Biochemist: The target is the sulfur carrier subunit of molybdopterin synthase from Alphaproteobacteria, and the binder is a nanobody, numbered sequentially.

Target: MATILFLGRLRESVGAGALTVTLPAGVRDTERLRDWLAAEHPALREPSVRIAVNAELHPRQTPLDDGDEIAFLPPVSGG

Starting binder: EVQLVESGGGVVQPGGSLRLSCAASGSILGDQDNAWYRQAPGKQRELVALISYDESTVSADSVKGRFTISRVNAKDTVYLQMNSLRPEDTALYYCYMQVYYGGKDLEYWGQGTLVTVSS

Modelled complex:
Amino acid sequence: MATILFLGRLRESVGAGALTVTLPAGVRDTERLRDWLAAEHPALREPSVRIAVNAELHPRQTPLDDGDEIAFLPPVSGG
Amino acid sequence: EVQLVESGGGVVQPGGSLRLSCAASGSILGDQDNAWYRQAPGKQRELVALISYDESTVSADSVKGRFTISRVNAKDTVYLQMNSLRPEDTALYYCYMQVYYGGKDLEYWGQGTLVTVSS
């Protein structure tokens, strides 16, 4: 089981601030995770949406393990 | 306008503890996600810990088990409890807040509080 957080407006787009899921066998990196979730939640496909794994923001494909802490982050503007 | 003010930084010996505070002032309208970042001399700024609106947390592997982020909404204050401090934790620590309101995500940064861990 993995817990995936959705920050800011992504909470509204997904309808939840977190999802607890069993990752399919083929979903073992951030790019595949995005594609898998975007089938049900299209907003996650937007390139400006970033993924953090264990609090590290990765511009590239990053491997995932079931114990990893994952967050989807929307783009932000200065306040 | 939201302003963030950090406090609690200082000089501490290895193995020691510090508690950083981040007080928010002004009207916070909307859902907030909070974080602490740090920047050591000569390094890029990095996320240390994050607490979401729903109070779920994420921490960097380098601090997991040693640092704890928390939030007291009644005080509009976010904390970072730092235990078992190491010299590599020496950095300027920044409070961060992201607010979702009116279809927008806005970010706010504090000015930073210095933590020095030295023998």

Where is the site?

Structural biologist: It spans the target's Leu5 to Glu12, a patch around Asn54, Ala55 and Glu69, and the tail from Pro74 to Gly79. All the structures and outcomes here are computed predictions, untested by experiment.

Biochemist: Does the Q98M variant bind more tightly or more loosely than the start?

Structural biologist: Neither; it is predicted to bind about as well. In CDR3, Met98 keeps glutamine's contacts with target Pro74 and Val76 and adds Leu7. Binder Glu107 loses its backbone hydrogen bonds to the tail, perhaps cancelling any gain. The start remains the parent sequence.

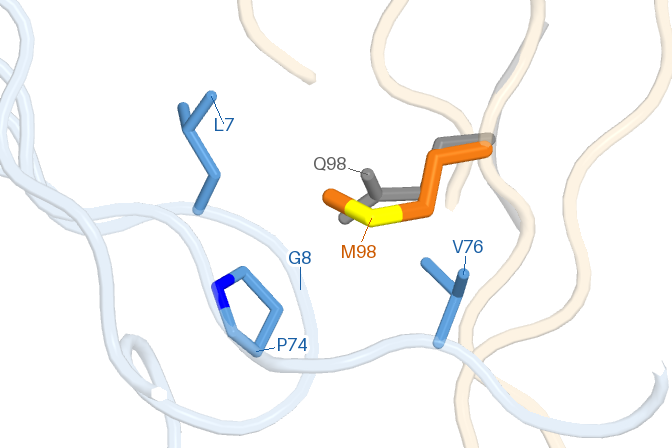
Q98M beside target Leu7, Gly8, Pro74 and Val76, with the old side chain gray, the new one orange and target residues blue. In every panel, a dashed line is a polar contact in that particular model; the text goes by what most predictions agree on, which may be fewer bonds.

Biochemist: Would V58N with Q98L be a step backward?

Structural biologist: No, a predicted step forward, and this becomes the parent sequence. In CDR2, Val58 touches target Leu5, Asn54, Ala55 and Glu69, whereas Asn58 keeps only Glu69. Leu98 trades target Val76 for Leu7 and Gly8 while retaining Pro74. Leucine plausibly suits that nonpolar patch, but neither mutation is isolated, and binder Leu50 and Asp105 also lose contacts.

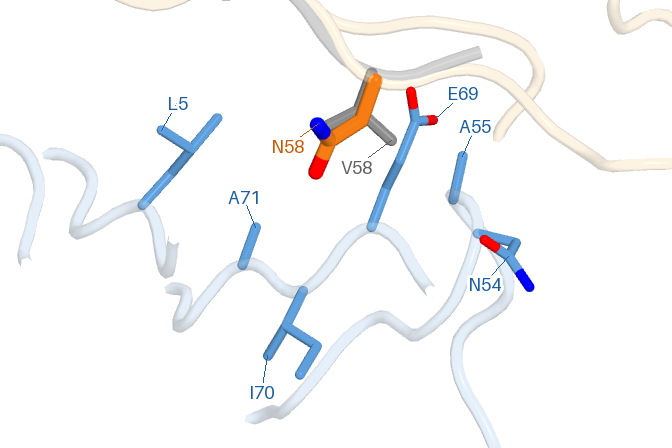
V58N with target Leu5, Asn54, Ala55 and Glu69.

Biochemist: Is L98F enhancing, neutral or detrimental?

Structural biologist: Strongly detrimental, by prediction. Leu98 fits against target Leu7, Gly8 and Pro74, but with phenylalanine the binder cannot be placed reliably. The rigid ring may be too bulky for that space.

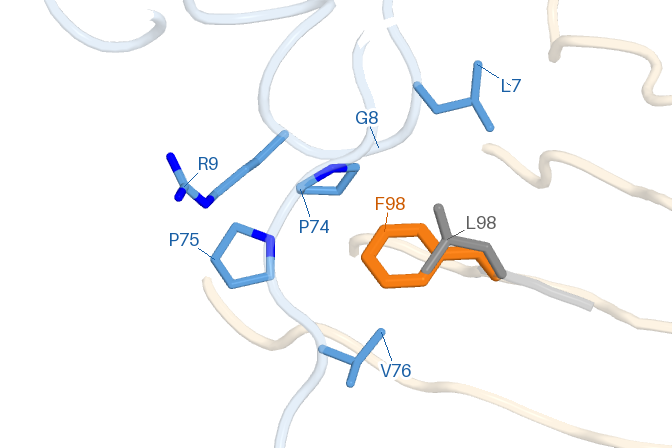
L98F near target Leu7, Gly8 and Pro74.

Biochemist: If the binder carried S56L, would binding get stronger?

Structural biologist: Yes, it is expected to, and the mutation joins the parent sequence. Both residues at this CDR2 position touch target Leu5, on a strand. Leucine probably buries more of that hydrophobic side chain than small, polar serine can.

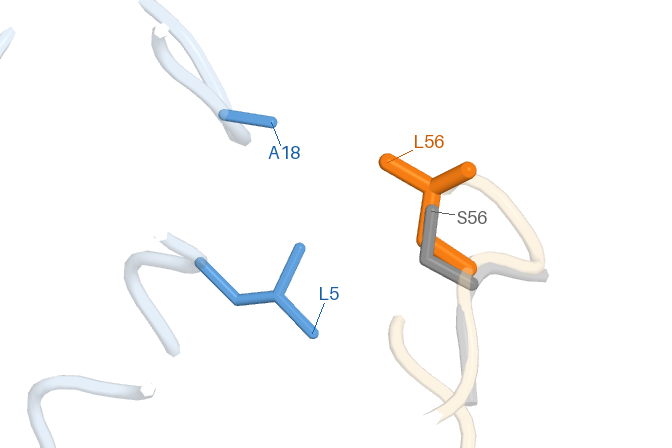
S56L with target Leu5 and Ala18.

Biochemist: How does L56V with Y100R rank against the parent sequence?

Structural biologist: Far below it in predicted binding. Val56 still touches target Leu5. In CDR3, Tyr100 lies against target Gly8, Arg9 and Glu12; Arg100 makes a salt bridge to Glu12 but loses Gly8, as does binder Leu98. A positive charge beside target Arg9 may be costly, or the shorter valine may cover Leu5 less well.

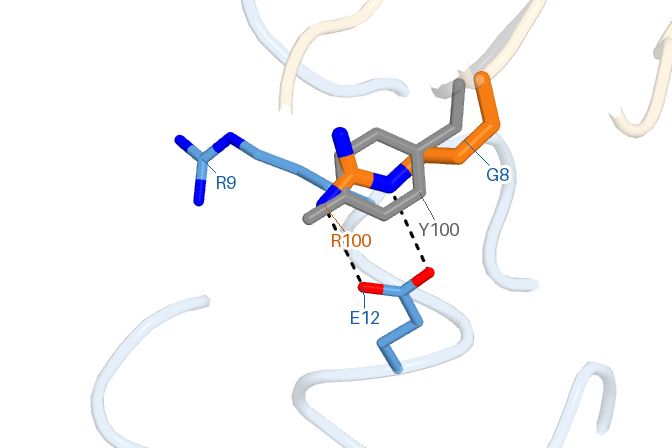
Y100R with target Gly8, Arg9 and Glu12.

Biochemist: With S59F, L106Y and E107D together, is binding tighter or looser?

Structural biologist: Tighter in the model, and all three are carried forward. Phe59 in CDR2 keeps serine's backbone hydrogen bond to target Glu69, and CDR3 position 106 has no lasting contact before or after. Glu107 rests against target Val76, whereas the shorter Asp107 hydrogen-bonds to the side chain and backbone of Ser77. In the binder's framework, Arg45 now hydrogen-bonds to target Gly79 and Trp109 meets Val76. A better-held tail is a plausible explanation, though the credit belongs to the set.

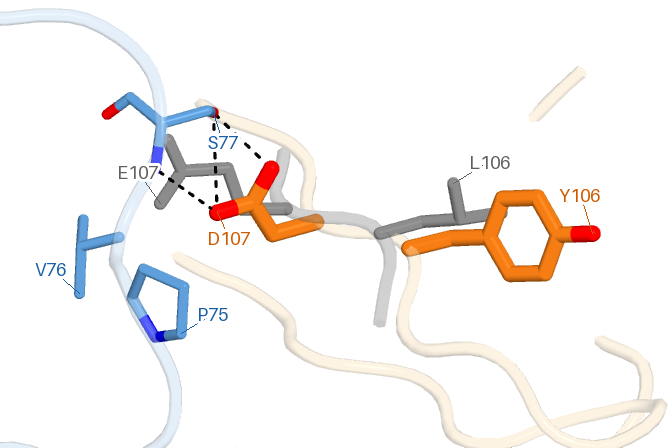
E107D and L106Y near target Pro75, Val76 and Ser77.

Biochemist: Would Y96I be a step backward?

Structural biologist: Yes, predicted binding worsens. Tyr96, at the base of CDR3, touches target Val76, and isoleucine makes no persistent contact. Binder Asp107 and Trp109 pick up tail contacts, but these apparently cannot replace the ring's longer reach.

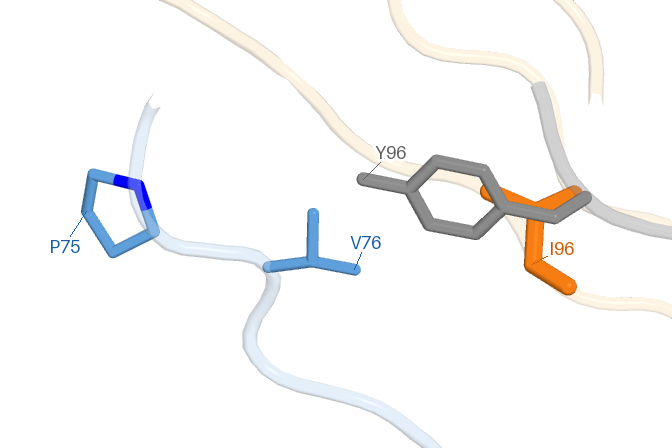
Y96I beside target Pro75 and Val76.

Biochemist: How would you classify Y53M with D107H?

Structural biologist: Detrimental to computed affinity. In CDR2, Met53 lies against target Arg11 as tyrosine does. His107 gives up aspartate's hydrogen bonds to target Ser77, bonding to the Pro75 backbone and touching Val76 instead, while binder Arg45 releases Gly79. The altered hold on the tail is the likelier cause, though this pair cannot establish that.

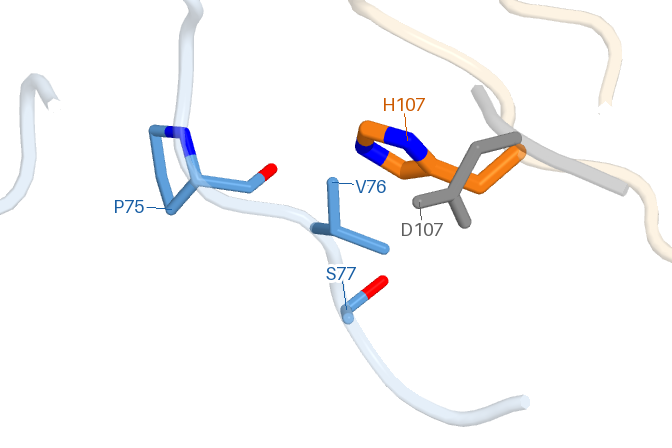
D107H with target Pro75, Val76 and Ser77.

Biochemist: Would F59Y, Y100H and D105F together strengthen binding?

Structural biologist: No, it is predicted to weaken greatly. Tyr59 preserves the backbone bond to target Glu69, but His100 loses tyrosine's contacts with Gly8, Arg9 and Glu12. In CDR3, Asp105 forms a salt bridge with target Arg9 and a hydrogen bond to its backbone. Phe105 touches that region but can supply neither. Either loss could matter.

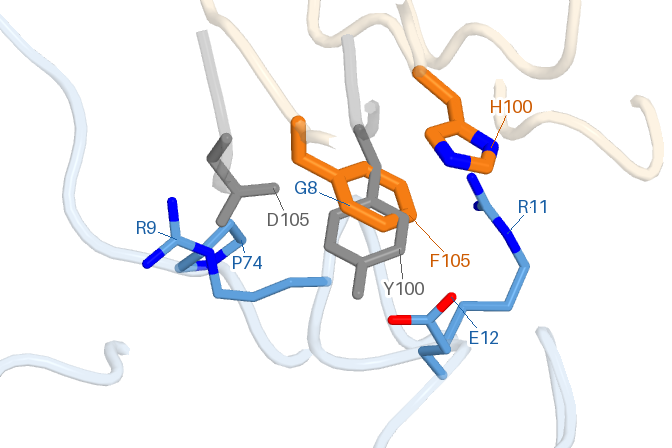
D105F and Y100H around target Gly8, Arg9, Glu12 and Pro74.

Biochemist: Where does Y100W with D107Y rank?

Structural biologist: Far below the parent sequence in the predictions. Trp100 keeps tyrosine's contacts and adds a hydrogen bond to target Glu12. Tyr107 still touches target Ser77, but without aspartate's hydrogen bonds. Binder Arg45 also loses Gly79, and Asp105 loses Gly8. The tail's polar groups may be poorly served by a ring, although tryptophan's bulk could contribute too.

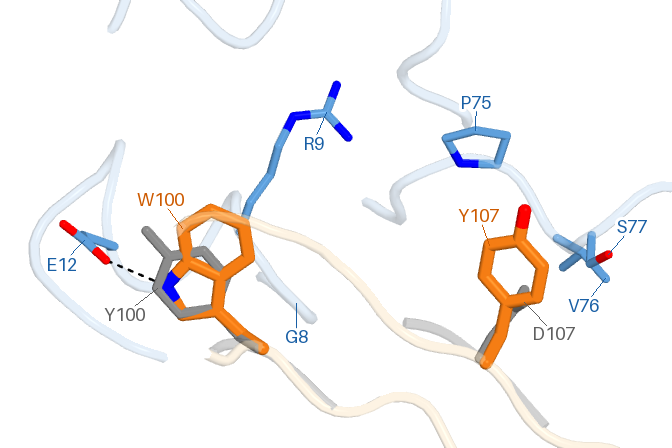
Y100W and D107Y with target Gly8, Arg9, Glu12 and Ser77.

Biochemist: Does the variant with L98I and D107A bind more tightly or more loosely?

Structural biologist: More loosely, the model says. Ile98 keeps target Pro74 but loses Leu7 and Gly8, perhaps because it branches closer to the backbone than leucine. Ala107 touches target Val76 and has no side-chain group to bond with Ser77. Binder Arg45 and Tyr96 lose the tail too, and new hydrogen bonds from Tyr100 and Asp105 apparently do not compensate.

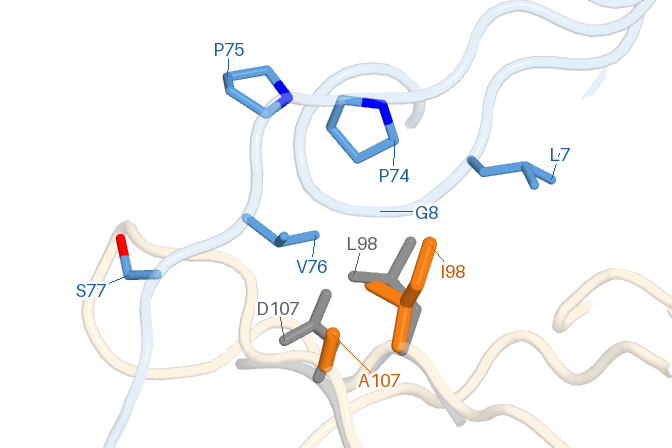
L98I and D107A with target Leu7, Gly8, Pro74, Val76 and Ser77.

Biochemist: Would combining D33F, N58W and D105L be a step backward?

Structural biologist: Yes, a large one by prediction. No dependable bound arrangement emerges, so the new contacts are unknown. The variant removes the salt bridges from Asp33 in CDR1 to target Arg11 and from Asp105 to target Arg9. It also puts a large ring where Asn58 meets target Leu5 and Glu69. Lost charge pairing and crowding are both possible causes.

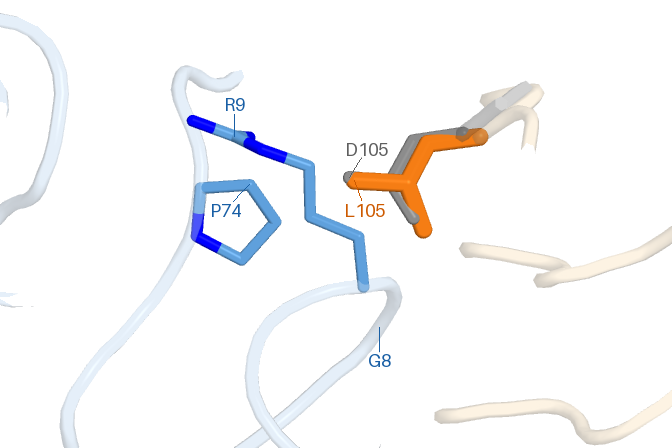
D105L with target Gly8, Arg9 and Pro74, the variant laid onto the parent sequence's pose.

Biochemist: Is D33G enhancing, neutral or detrimental?

Structural biologist: Detrimental in the model. Besides pairing with target Arg11, Asp33 touches Leu7 and hydrogen-bonds to the Gly8 backbone. Glycine does none of this. Binder Asp54 takes up a salt bridge with Arg11, which suggests that charge pairing alone does not replace a well-placed aspartate.

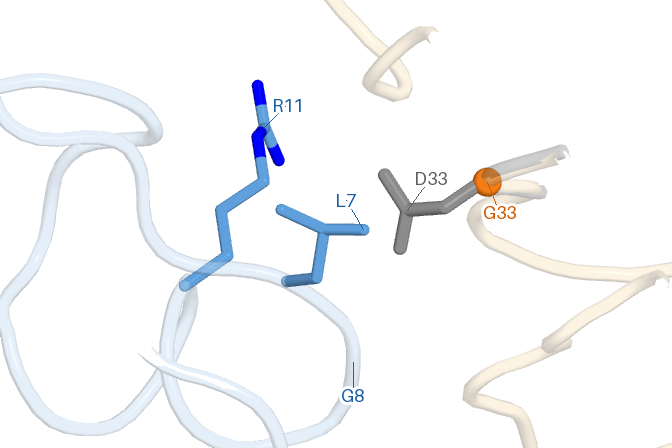
D33G with target Leu7, Gly8 and Arg11.

Biochemist: Would Y53Q make binding stronger?

Structural biologist: No, predicted binding stays about the same, and the parent sequence is unchanged. Gln53 lies against target Arg11 as tyrosine does, so a ring seems unnecessary there. Binder Asp31 gains contact with Arg11, while Arg45 lets go of target Gly79 at no evident net cost.

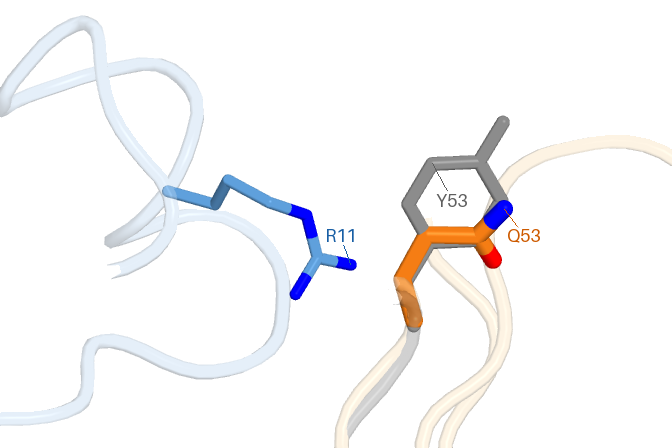
Y53Q beside target Arg11.

Biochemist: How does D107H rank on its own?

Structural biologist: Below the parent sequence in computed binding. His107 touches target Ser77 and bonds to the Pro75 backbone, but aspartate's hydrogen bonds to Ser77 are gone. Binder Arg45 keeps its contacts this time, which points to the Ser77 bonds as the loss that matters. This mutation could also account for the decline seen alongside Y53M.

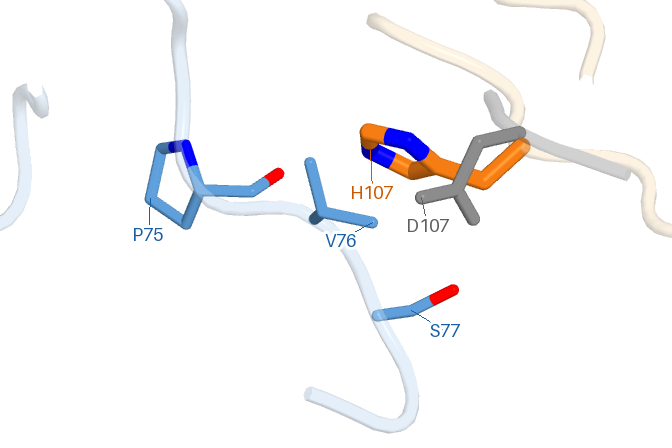
D107H alone, with target Pro75, Val76 and Ser77.

Biochemist: Is binding tighter or looser with Q32N and Y100L?

Structural biologist: Neither; it is modelled as about equal, so the parent sequence stays. CDR1 position 32 has no consistent target contact either way. Leu100 covers target Gly8, Arg9 and Glu12 as tyrosine does, suggesting that fit counts for more here than a ring or hydroxyl.

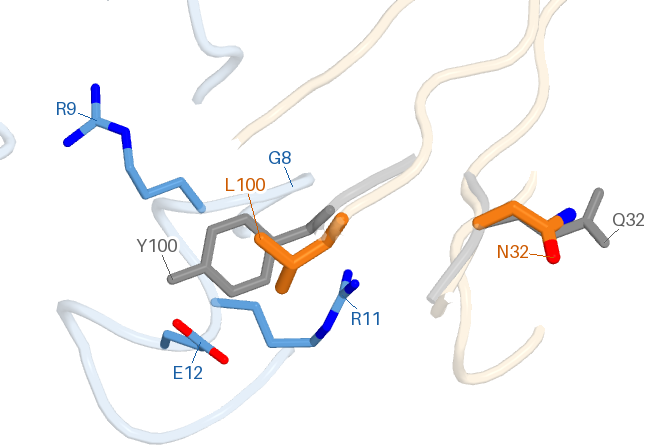
Y100L and Q32N with target Gly8, Arg9, Arg11 and Glu12.

Biochemist: Would D54N, F59L and Y100W together be a step backward?

Structural biologist: Yes, binding is expected to worsen. In CDR2, the binder's Asn54 only grazes target Arg11 and Gly17, like the aspartate it replaces. Leu59 keeps the backbone bond to target Glu69, and Trp100 keeps Gly8, Arg9 and Glu12. The contacts do not explain this decline.

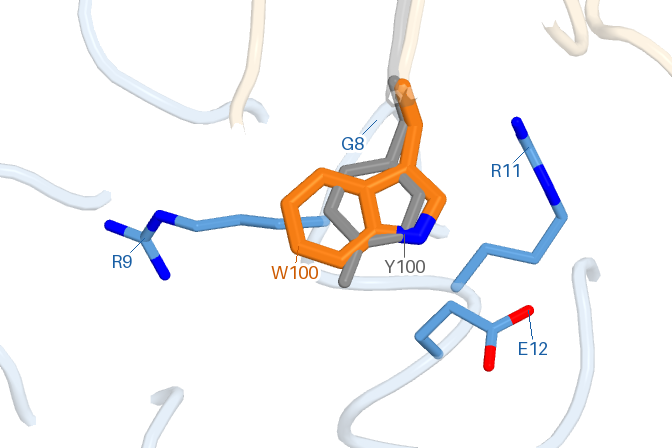
Y100W with target Gly8, Arg9, Arg11 and Glu12.

Biochemist: Which design is best overall?

Structural biologist: The one carrying S56L, V58N, S59F, Q98L, L106Y and E107D. It is predicted to bind far better than the start, with a confidently modelled interface.

Final binder: EVQLVESGGGVVQPGGSLRLSCAASGSILGDQDNAWYRQAPGKQRELVALISYDELTNFADSVKGRFTISRVNAKDTVYLQMNSLRPEDTALYYCYMLVYYGGKDYDYWGQGTLVTVSS

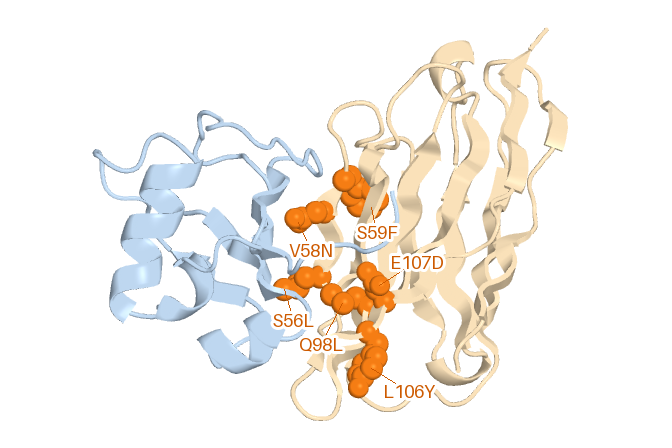
The whole final complex, with the target pale blue, the binder pale orange and side chains that differ from the start as orange spheres.

Biochemist: What does this target want from a binder?

Structural biologist: The predictions favor aspartates at binder positions 33 and 107, the first engaging target Gly8 and Arg11, the second hydrogen-bonding to Ser77. Asp105 against target Arg9 also looks worth keeping, though it is only ever replaced alongside other mutations. For nonpolar contact, they favor binder Leu56 against target Leu5, Leu98 against Leu7, Gly8 and Pro74, and Tyr96 against Val76.

Binder position 53 accepts tyrosine or glutamine, and position 100 appears to accept tyrosine or leucine. Position 59 bonds to target Glu69 through its backbone, leaving its side-chain preference unsettled.

The predictions argue against phenylalanine at binder position 98, isoleucine at 96, glycine at 33 and histidine at 107. Arginine, histidine and tryptophan at 100 warrant caution, since they appear only in combinations with weaker predicted binding. Above all, avoid giving up the aspartates' hydrogen bonds and salt bridges for extra bulk.